# Substitutions in a nanobody against a Halolamina dUTPase

The target is deoxyuridine 5'-triphosphate nucleotidohydrolase (dUTPase) from Halolamina.

Target sequence: MFRSGAEVAAAVDGADDDVVQPNGVDLTLDAVFEQTSPGYVGRDGKSVGERSEIAPHGDDPPIYRLEPGDYVVRYGERLAVPEDSVGFVLPRSTLLRNTCSLDTAVWDAGYEGRGEGLLQVGRAIEIEQGARIGQFVLADAEHEGTYDGEYQGEN

Starting nanobody, numbered sequentially along the chain: QVQLVESGGGLAKPGGSLRLSCVATGTIFSDDIVGWYRQAPGKDRELVAEIFSLGRINYADSVKGRFTISRDDAKNAVYLQMSDLKSEDTAVYYCNIDVLEPDSDPGRYRTYWGQGTRVTVSS

Folding the sequences together gives this model.
């Protein structure tokens, strides 16, 4: 069962009423990065490629002018996923209608902190820093004690 | 291992000034977000100021115009210059750093906190 927007807002540091949706909270664009070297995914090890932060244009407000391509984005909000929940970030429809997508991995129970997502830009777009780009949602989730011992993320 | 050490707290009178310092070890500032939070007795920890790798600064409304955050990446340090202190500024002040875990899944920042430095503003 997905949580109400009010419950999700309690998991988002400093959420204002205007970002609360019926079953989620809007997240904002804080930073944009592009990967500058290849990564590696192996059976026993992994590494993420090097990346470079893209500076926005201007300062009132700062605006990202993005050519088609794949970018890592940082959300502006700190999130605290409750122990009985899992989280997801889904794109706002405005991104989809402008041929962009926003992808995320599962946000595990107990996660605290800022996070990142994958922004894929199909056609050139301007996005203001601080613009709402995704919606954070929480679903009820059970997990076993073995999950606590076995699924811990990389520290 | 990332460690943060705050200093510069103490007793001040209303209208006075203090300068807090925080030195990090075990990391080098890069894409990190560095800041100051505070916690008054009986209250939740709240943001005071934060400064981003490209120089953007965010202040809590309650301290705008009175407090100035700065960072010195060569010294791995962040500072909070507090001026025009008020009794409501009394709190334990914590510096923090959000460090990107480069191999985490999803890409995740880990927050490290200092032990805190107490600021008391009283007449």
């Amino acid at each position: 069962m997905f949580r109400s927007g009010a419950e999700v807002a309690a998991a988002v540091d400093g959420a204002d009423d205007d970002v609360v949706q019926p079953n989620g909270v809007d997240l904002t664009l804080d930073a944009v990065f592009e990967q500058t070297s290849p990564g590696y995914v192996g059976r026993d090890g992994k590494s993420v490629g090097e990346r470079s932060e893209i500076a926005p244009h201007g300062d009132d407000p700062p605006i990202y002018r993005l050519e088609p391509g794949d970018y890592v984005v940082r959300y502006g909000e700190r999130l605290a996923v409750p122990e009985d929940s899992v989280g997801f970030v889904l794109p706002r429809s405005t991104l989809l209608r402008n041929t962009c997508s926003l992808d995320t991995a599962v946000w595990d129970a107990g996660y605290e902190g800022r996070g990142e997502g994958l922004l894929q830009v199909g056609r050139a777009i301007e996005i203001e820093q601080g613009a709402r780009i995704g919606q954070f949602v929480l679903a009820d989730a059970e997990h076993e004690g073995t999950y606590d011992g076995e699924y811990q993320g990389e520290n | 291992q990332v460690q943060l050490v705050e200093s510069g707290g103490g007793l001040a009178k209303p209208g006075g000034s203090l300068r807090l310092s925080c030195v990090a070890t075990g990391t080098i500032f890069s894409d990190d977000i560095v800041g100051w939070y505070r916690q008054a007795p009986g209250k939740d920890r709240e943001l005071v100021a934060e400064i981003f790798s490209l120089g953007r600064i965010n202040y809590a409304d309650s301290v705008k115009g009175r407090f100035t955050i700065s960072r010195d990446d060569a010294k791995n340090a962040v500072y909070l210059q507090m001026s025009d202190l008020k009794s409501e500024d009394t709190a334990v002040y914590y510096c923090n750093i959000d460090v990107l875990e480069p191999d985490s899944d999803p890409g995740r920042y880990r927050t490290y906190w200092g032990q805190g430095t107490r600021v008391t503003v009283s007449s």

All structures and effects on binding described here are computed, and none has been tested by experiment.

## 1. L54M+D103L+Y109N

The nanobody mutant L54M+D103L+Y109N is expected to hurt binding badly, so the starting design remains the parent sequence. In the parent, binder Tyr109 lies against target Arg74, Arg114 and Glu116 within a network of hydrogen bonds. Binder Asp103 hydrogen-bonds to target Lys46 and Val48, while binder Leu54 rests on target Glu53 and Ala55. The mutant cannot be placed reliably. Losing the tyrosine ring is a plausible cause, though any of the substitutions could contribute.

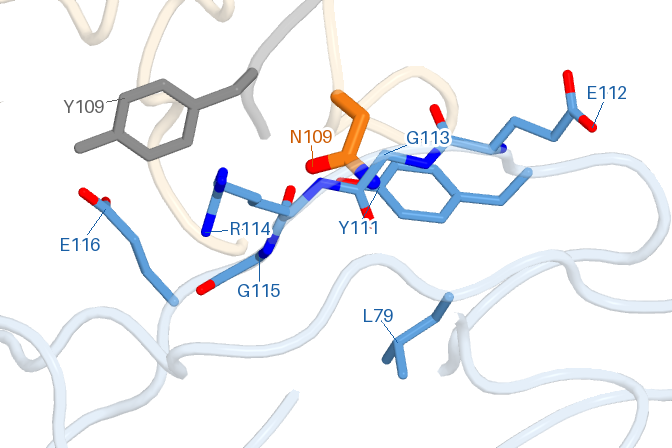
Y109N laid onto the parent's pose near target Arg114 and Glu116, with the old side chain gray, the new one orange and target residues blue. Dashes in these pictures mark polar contacts in a single prediction; some don't hold up in repeat predictions, and the text doesn't count them.

## 2. P106I

P106I makes little difference in silico and is not kept. Binder Pro106 sits against target Ala105, whereas isoleucine only grazes target Val48, Ala105 and Glu116. A new salt bridge from binder Arg108 to target Asp108 may offset the looser fit.

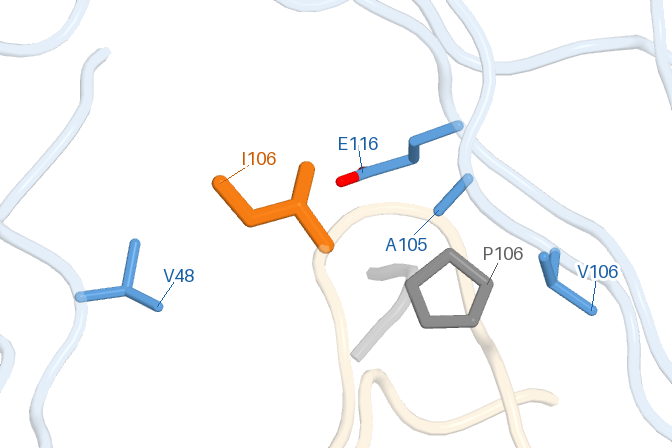
P106I beside target Val48, Ala105 and Glu116.

## 3. R108N

R108N is expected neither to help nor to hurt, and the parent sequence stands. Asparagine retains the arginine's contact with target Tyr111, adds target Gly115 and hydrogen-bonds to the backbone of target Glu116. Elsewhere, the binder gains contacts with target Glu112, but its Tyr109 loses a hydrogen bond to target Glu116, so gains and losses may cancel.

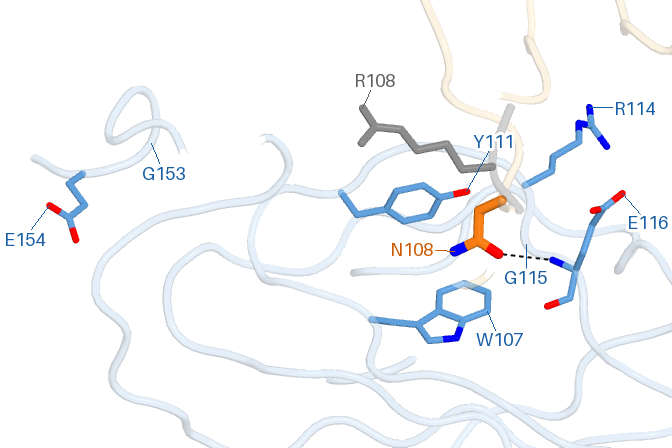
R108N among target Tyr111, Gly115 and Glu116.

## 4. R108G

R108G far outperforms the parent sequence in silico and replaces it. Glycine gives up the packing against target Tyr111 and makes hardly any contact itself. Although some hydrogen bonds disappear, other residues of the binder's CDR3 loop gain packing: Asp98 on target Arg114, Leu100 on target Arg51 and Pro102 on target Val48. Since asparagine brings no such benefit, glycine's minimal size or backbone freedom probably lets the loop settle.

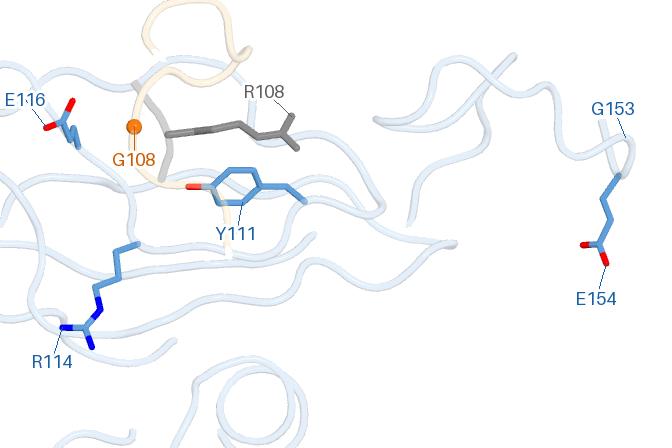
R108G near target Tyr111, Arg114 and Glu116.

## 5. D98W+P106F+G107N

D98W+P106F+G107N underperforms the new parent sequence in silico and is dropped. Binder Asp98 forms salt bridges with target Arg78 and Arg114; tryptophan leans on target Arg78 and Gly113 but offers no opposing charge. Binder Phe106 contacts target Tyr111, binder Asn107 reaches target Trp107, and the nanobody shifts position. The lost charge pairing may outweigh the new contacts.

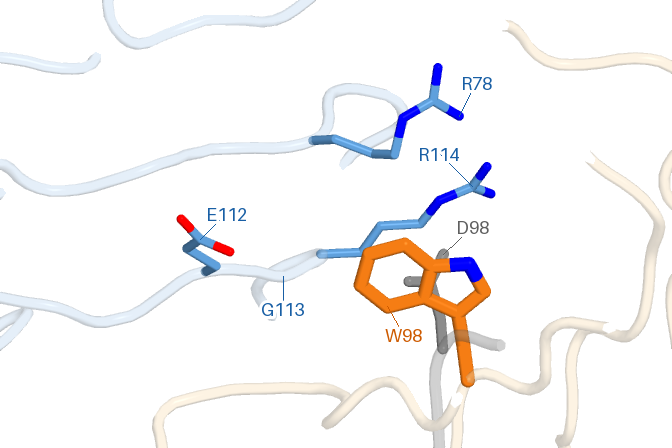
D98W with target Arg78, Gly113 and Arg114.

## 6. P106I+G107P

P106I+G107P is expected to help, and this mutant becomes the parent sequence. Where binder Gly107 only brushes target Glu116, proline makes a backbone hydrogen bond with it and nestles against target Trp107 and Tyr111. Binder Ile106 keeps contact with target Tyr111 but leaves target Trp107. Proline's ring suits aromatic faces and may also stiffen the loop. The earlier neutral result for P106I points toward G107P, although that comparison lacks binder Gly108 and the pair may act together.

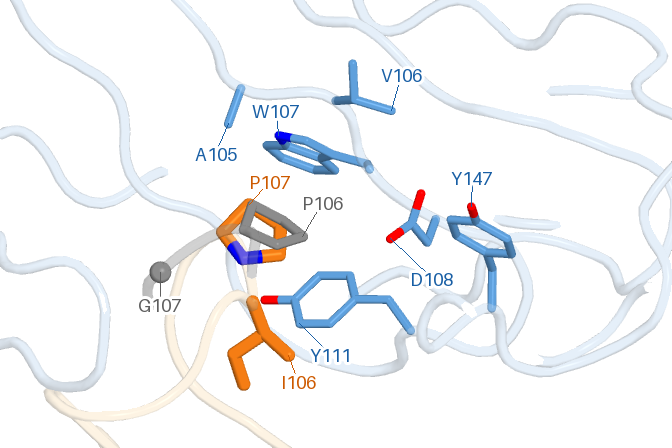
P106I+G107P beside target Trp107, Tyr111 and Tyr147.

## 7. D98Q+D103Y+P107A

In silico, D98Q+D103Y+P107A underperforms by a wide margin and is discarded. Binder Gln98 trades the aspartate's salt bridges for a hydrogen bond to target Arg114. Binder Ala107 preserves the backbone bond to target Glu116 but loses the packing on target Trp107 and Tyr111. Binder position 103 makes only glancing contact before and after, so the other substitutions are likelier causes.

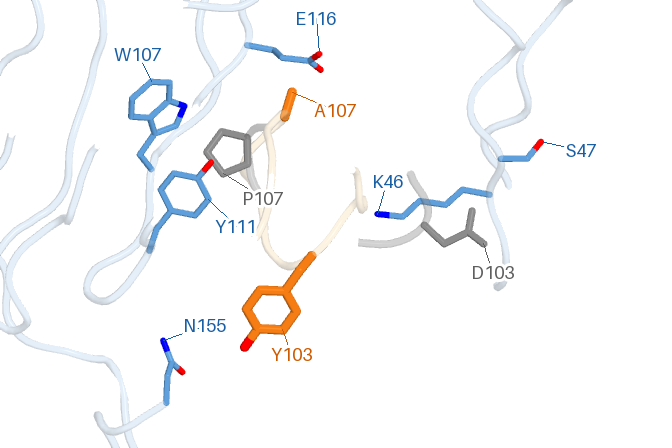
P107A and D103Y with target Lys46, Trp107, Tyr111 and Asn155.

## 8. D31N+D105Y

D31N+D105Y is expected to hurt, leaving the parent sequence in place. Each substitution removes a negative charge from a salt bridge. Binder Asp31 pairs with target Arg51, while asparagine finds no lasting partner. Binder Asp105 pairs with target Lys46, which tyrosine merely rests against. Either loss could account for the decline.

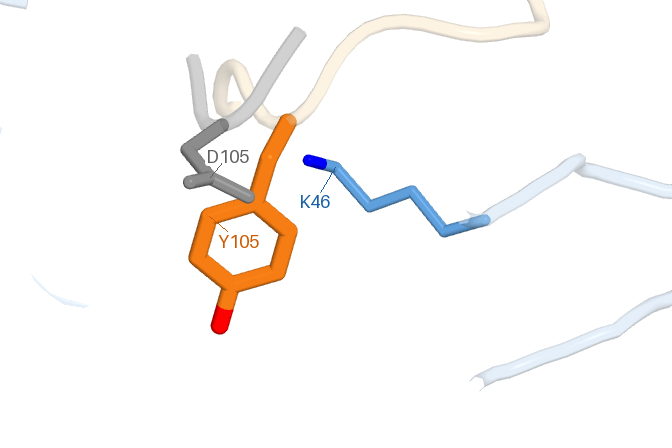
D105Y next to target Lys46.

## 9. I33S+R56G+S104G

The mutant I33S+R56G+S104G severely underperforms in silico and is set aside. Binder Ile33 lies against target Arg74 and Arg114, whose long side chains offer packing surface that serine can scarcely reach. Glycine at binder position 56 removes a salt bridge to target Asp30, while binder position 104 stays peripheral. Lost packing and lost charge pairing may both matter.

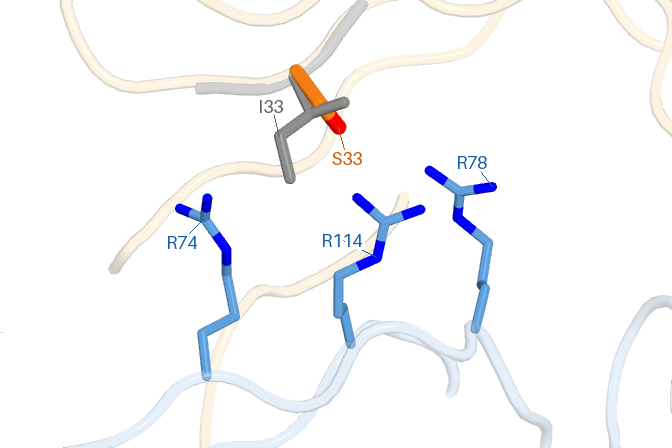
I33S near target Arg74, Arg78 and Arg114.

## 10. D105A+G108A

D105A+G108A is expected to hurt greatly and is not carried forward. Binder Ala105 cannot form the salt bridge with target Lys46. Binder Ala108 presses on target Tyr111 and Gly115, which glycine only skims, while neighboring binder Pro107 loses its hold on target Trp107 and Tyr111. Even a methyl group may unseat the loop here, though its effect cannot be separated from the missing charge.

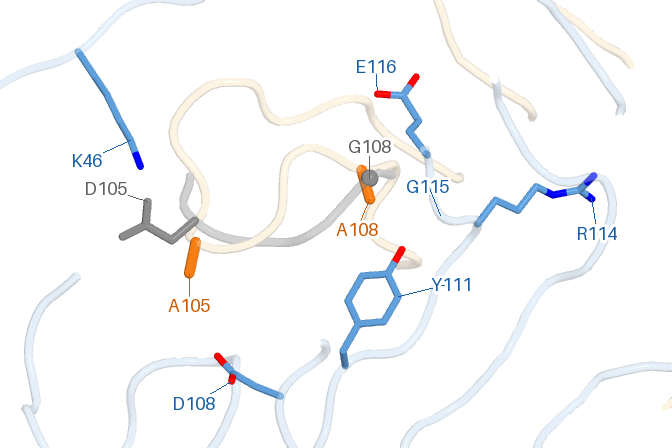
D105A+G108A with target Lys46, Asp108, Tyr111 and Gly115.

## 11. L100N+T111S

With L100N+T111S, computed performance is about level, so the parent sequence stays. Binder Asn100 hydrogen-bonds to target Glu116, which leucine hardly reaches. Binder Ser111 retains a hydroxyl and the hydrogen bond to target Arg78, but loses threonine's packing there and its contacts with target Glu112. The exchange appears roughly even.

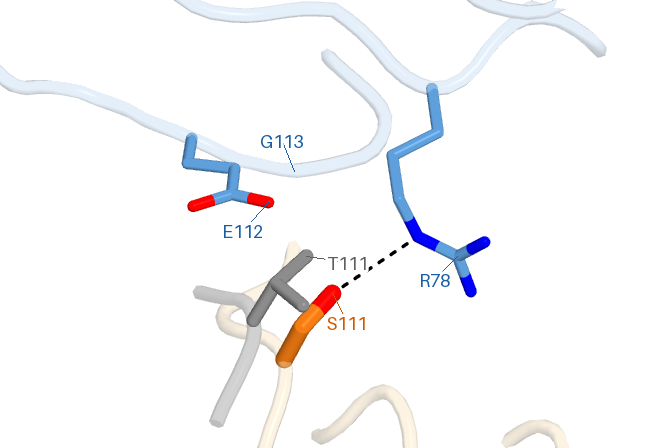
T111S beside target Arg78 and Glu112.

## 12. D98L

D98L underperforms in silico and is rejected. Leucine fits against target Gly113 and Arg114 but cannot reproduce the aspartate's salt bridges with target Arg78 and Arg114. This substitution isolates the position, and it suggests that these arginines favor a negative partner over a hydrophobic one of similar shape. The mutants containing D98W and D98Q fit that reading.

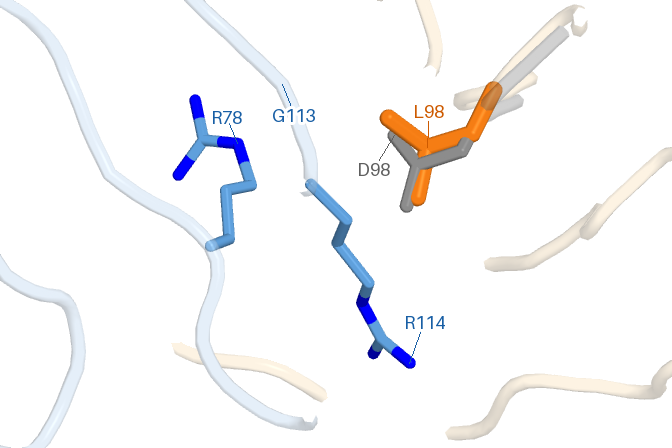
D98L among target Arg78, Gly113 and Arg114.

## 13. I33E+D98Q+D105Y

Combining I33E+D98Q+D105Y is expected to hurt severely, and the parent sequence is retained. The mutant removes the acids that pair with target Arg78, Arg114 and Lys46, along with the isoleucine lying on target Arg74 and Arg114. A new glutamate near those arginines apparently fails to compensate, but without a dependable modeled pose, its contacts are unknown.

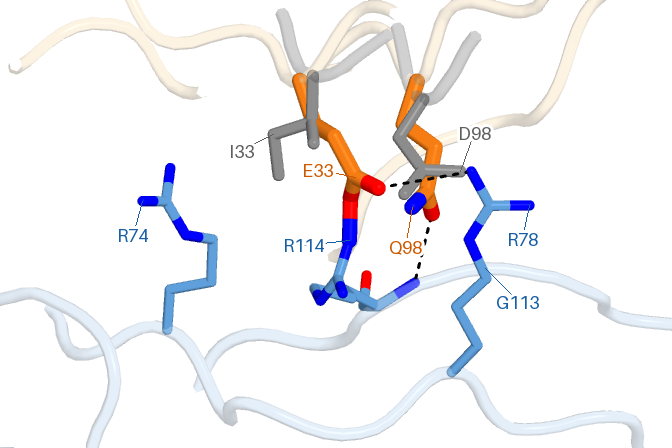
D98Q and I33E with target Arg74, Arg78 and Arg114.

## 14. F29S+L54N+P102T

F29S+L54N+P102T outperforms in silico and becomes the parent sequence. Binder Asn54 keeps leucine's packing on target Glu53 and adds a hydrogen bond, as suits an amide beside an acid. Binder Thr102 stays against target Val48 and gains a backbone hydrogen bond to it, perhaps using the backbone NH that proline lacks. Binder position 29 has no stable contact either way. The credit cannot be divided, and the gain comes despite losses that include binder Asp31's salt bridge to target Arg51.

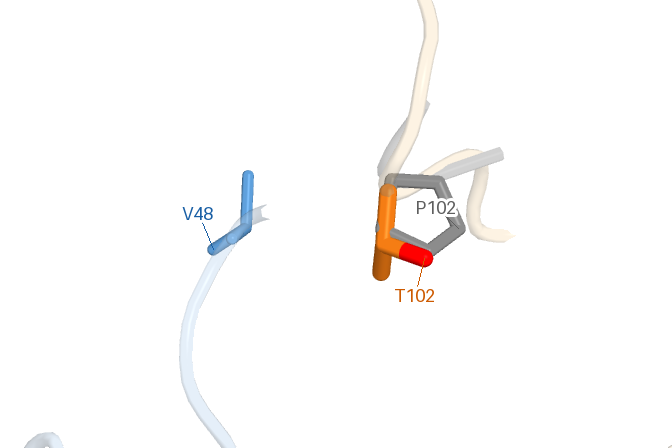
P102T next to target Val48.

## 15. D31E+V34M+E101Q

Little change is expected from D31E+V34M+E101Q, which is not adopted. Binder Glu31, longer than the now unengaged aspartate, restores the salt bridge to target Arg51. Binder positions 34 and 101 remain without lasting target contacts. The bridge may be worth little, or weaker packing on target Glu53 and Lys46 may offset it.

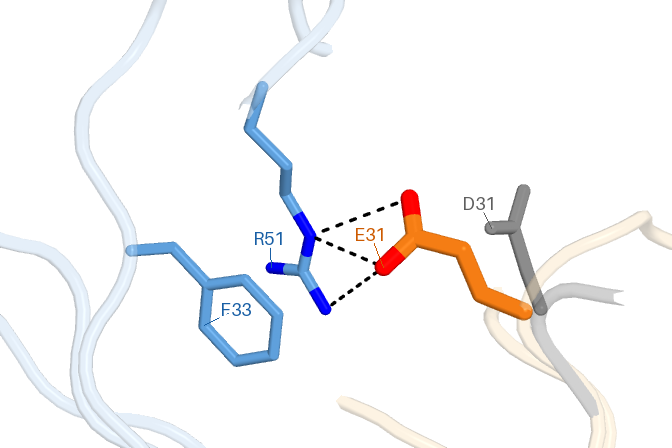
D31E near target Phe33 and Arg51.

## 16. D31E

Alone, D31E roughly matches the parent sequence in silico and is not kept. Neither acid holds a steady contact with the target here, suggesting that the bridge to target Arg51 forms inconsistently and is dispensable in this background.

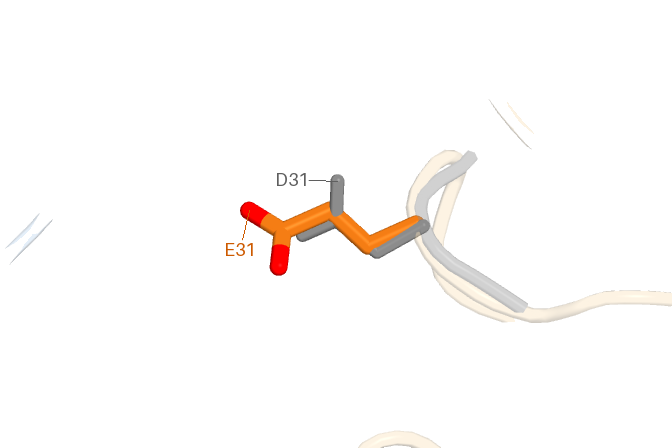
D31E, with no target residue close enough to be drawn.

## The final design

The best design is mutant 14, which carries F29S+L54N+P102T+P106I+G107P+R108G. It far outperforms the starting nanobody in silico, and its interface is modeled with confidence.

Final sequence: QVQLVESGGGLAKPGGSLRLSCVATGTISSDDIVGWYRQAPGKDRELVAEIFSNGRINYADSVKGRFTISRDDAKNAVYLQMSDLKSEDTAVYYCNIDVLETDSDIPGYRTYWGQGTRVTVSS

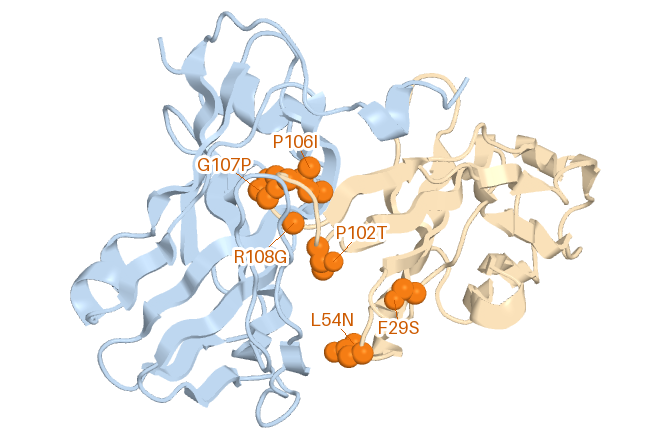
The final complex, with the target pale blue, the binder pale orange and side chains that differ from the start as orange spheres.

## What this target wants from a binder

The predictions favor acids facing the target's basic residues. The clearest case is binder Asp98, paired with target Arg78 and Arg114. Binder Glu50 also meets target Arg114, and binder Asp105 meets target Lys46, while the charges reverse where binder Arg56 meets target Asp30. The arginines appear to welcome packing too, supplied by binder Ile33 on target Arg74 and binder Tyr109 on target Arg74 and Arg114. Of these binder positions, only 98 is varied alone.

In the binder's CDR3, the favored arrangement is glycine at 108 beside a proline at 107 that lies on target Trp107 and Tyr111. The best design also has hydrogen bonds from binder Asn54 to target Glu53 and from the backbone of binder Thr102 to target Val48.

The predictions argue against neutralizing binder Asp98 or restoring a side chain at binder position 108. With less certainty, because the evidence comes from combined substitutions, they also discourage shrinking binder Ile33, Pro107 or Tyr109 and removing the charge of binder Arg56 or Asp105.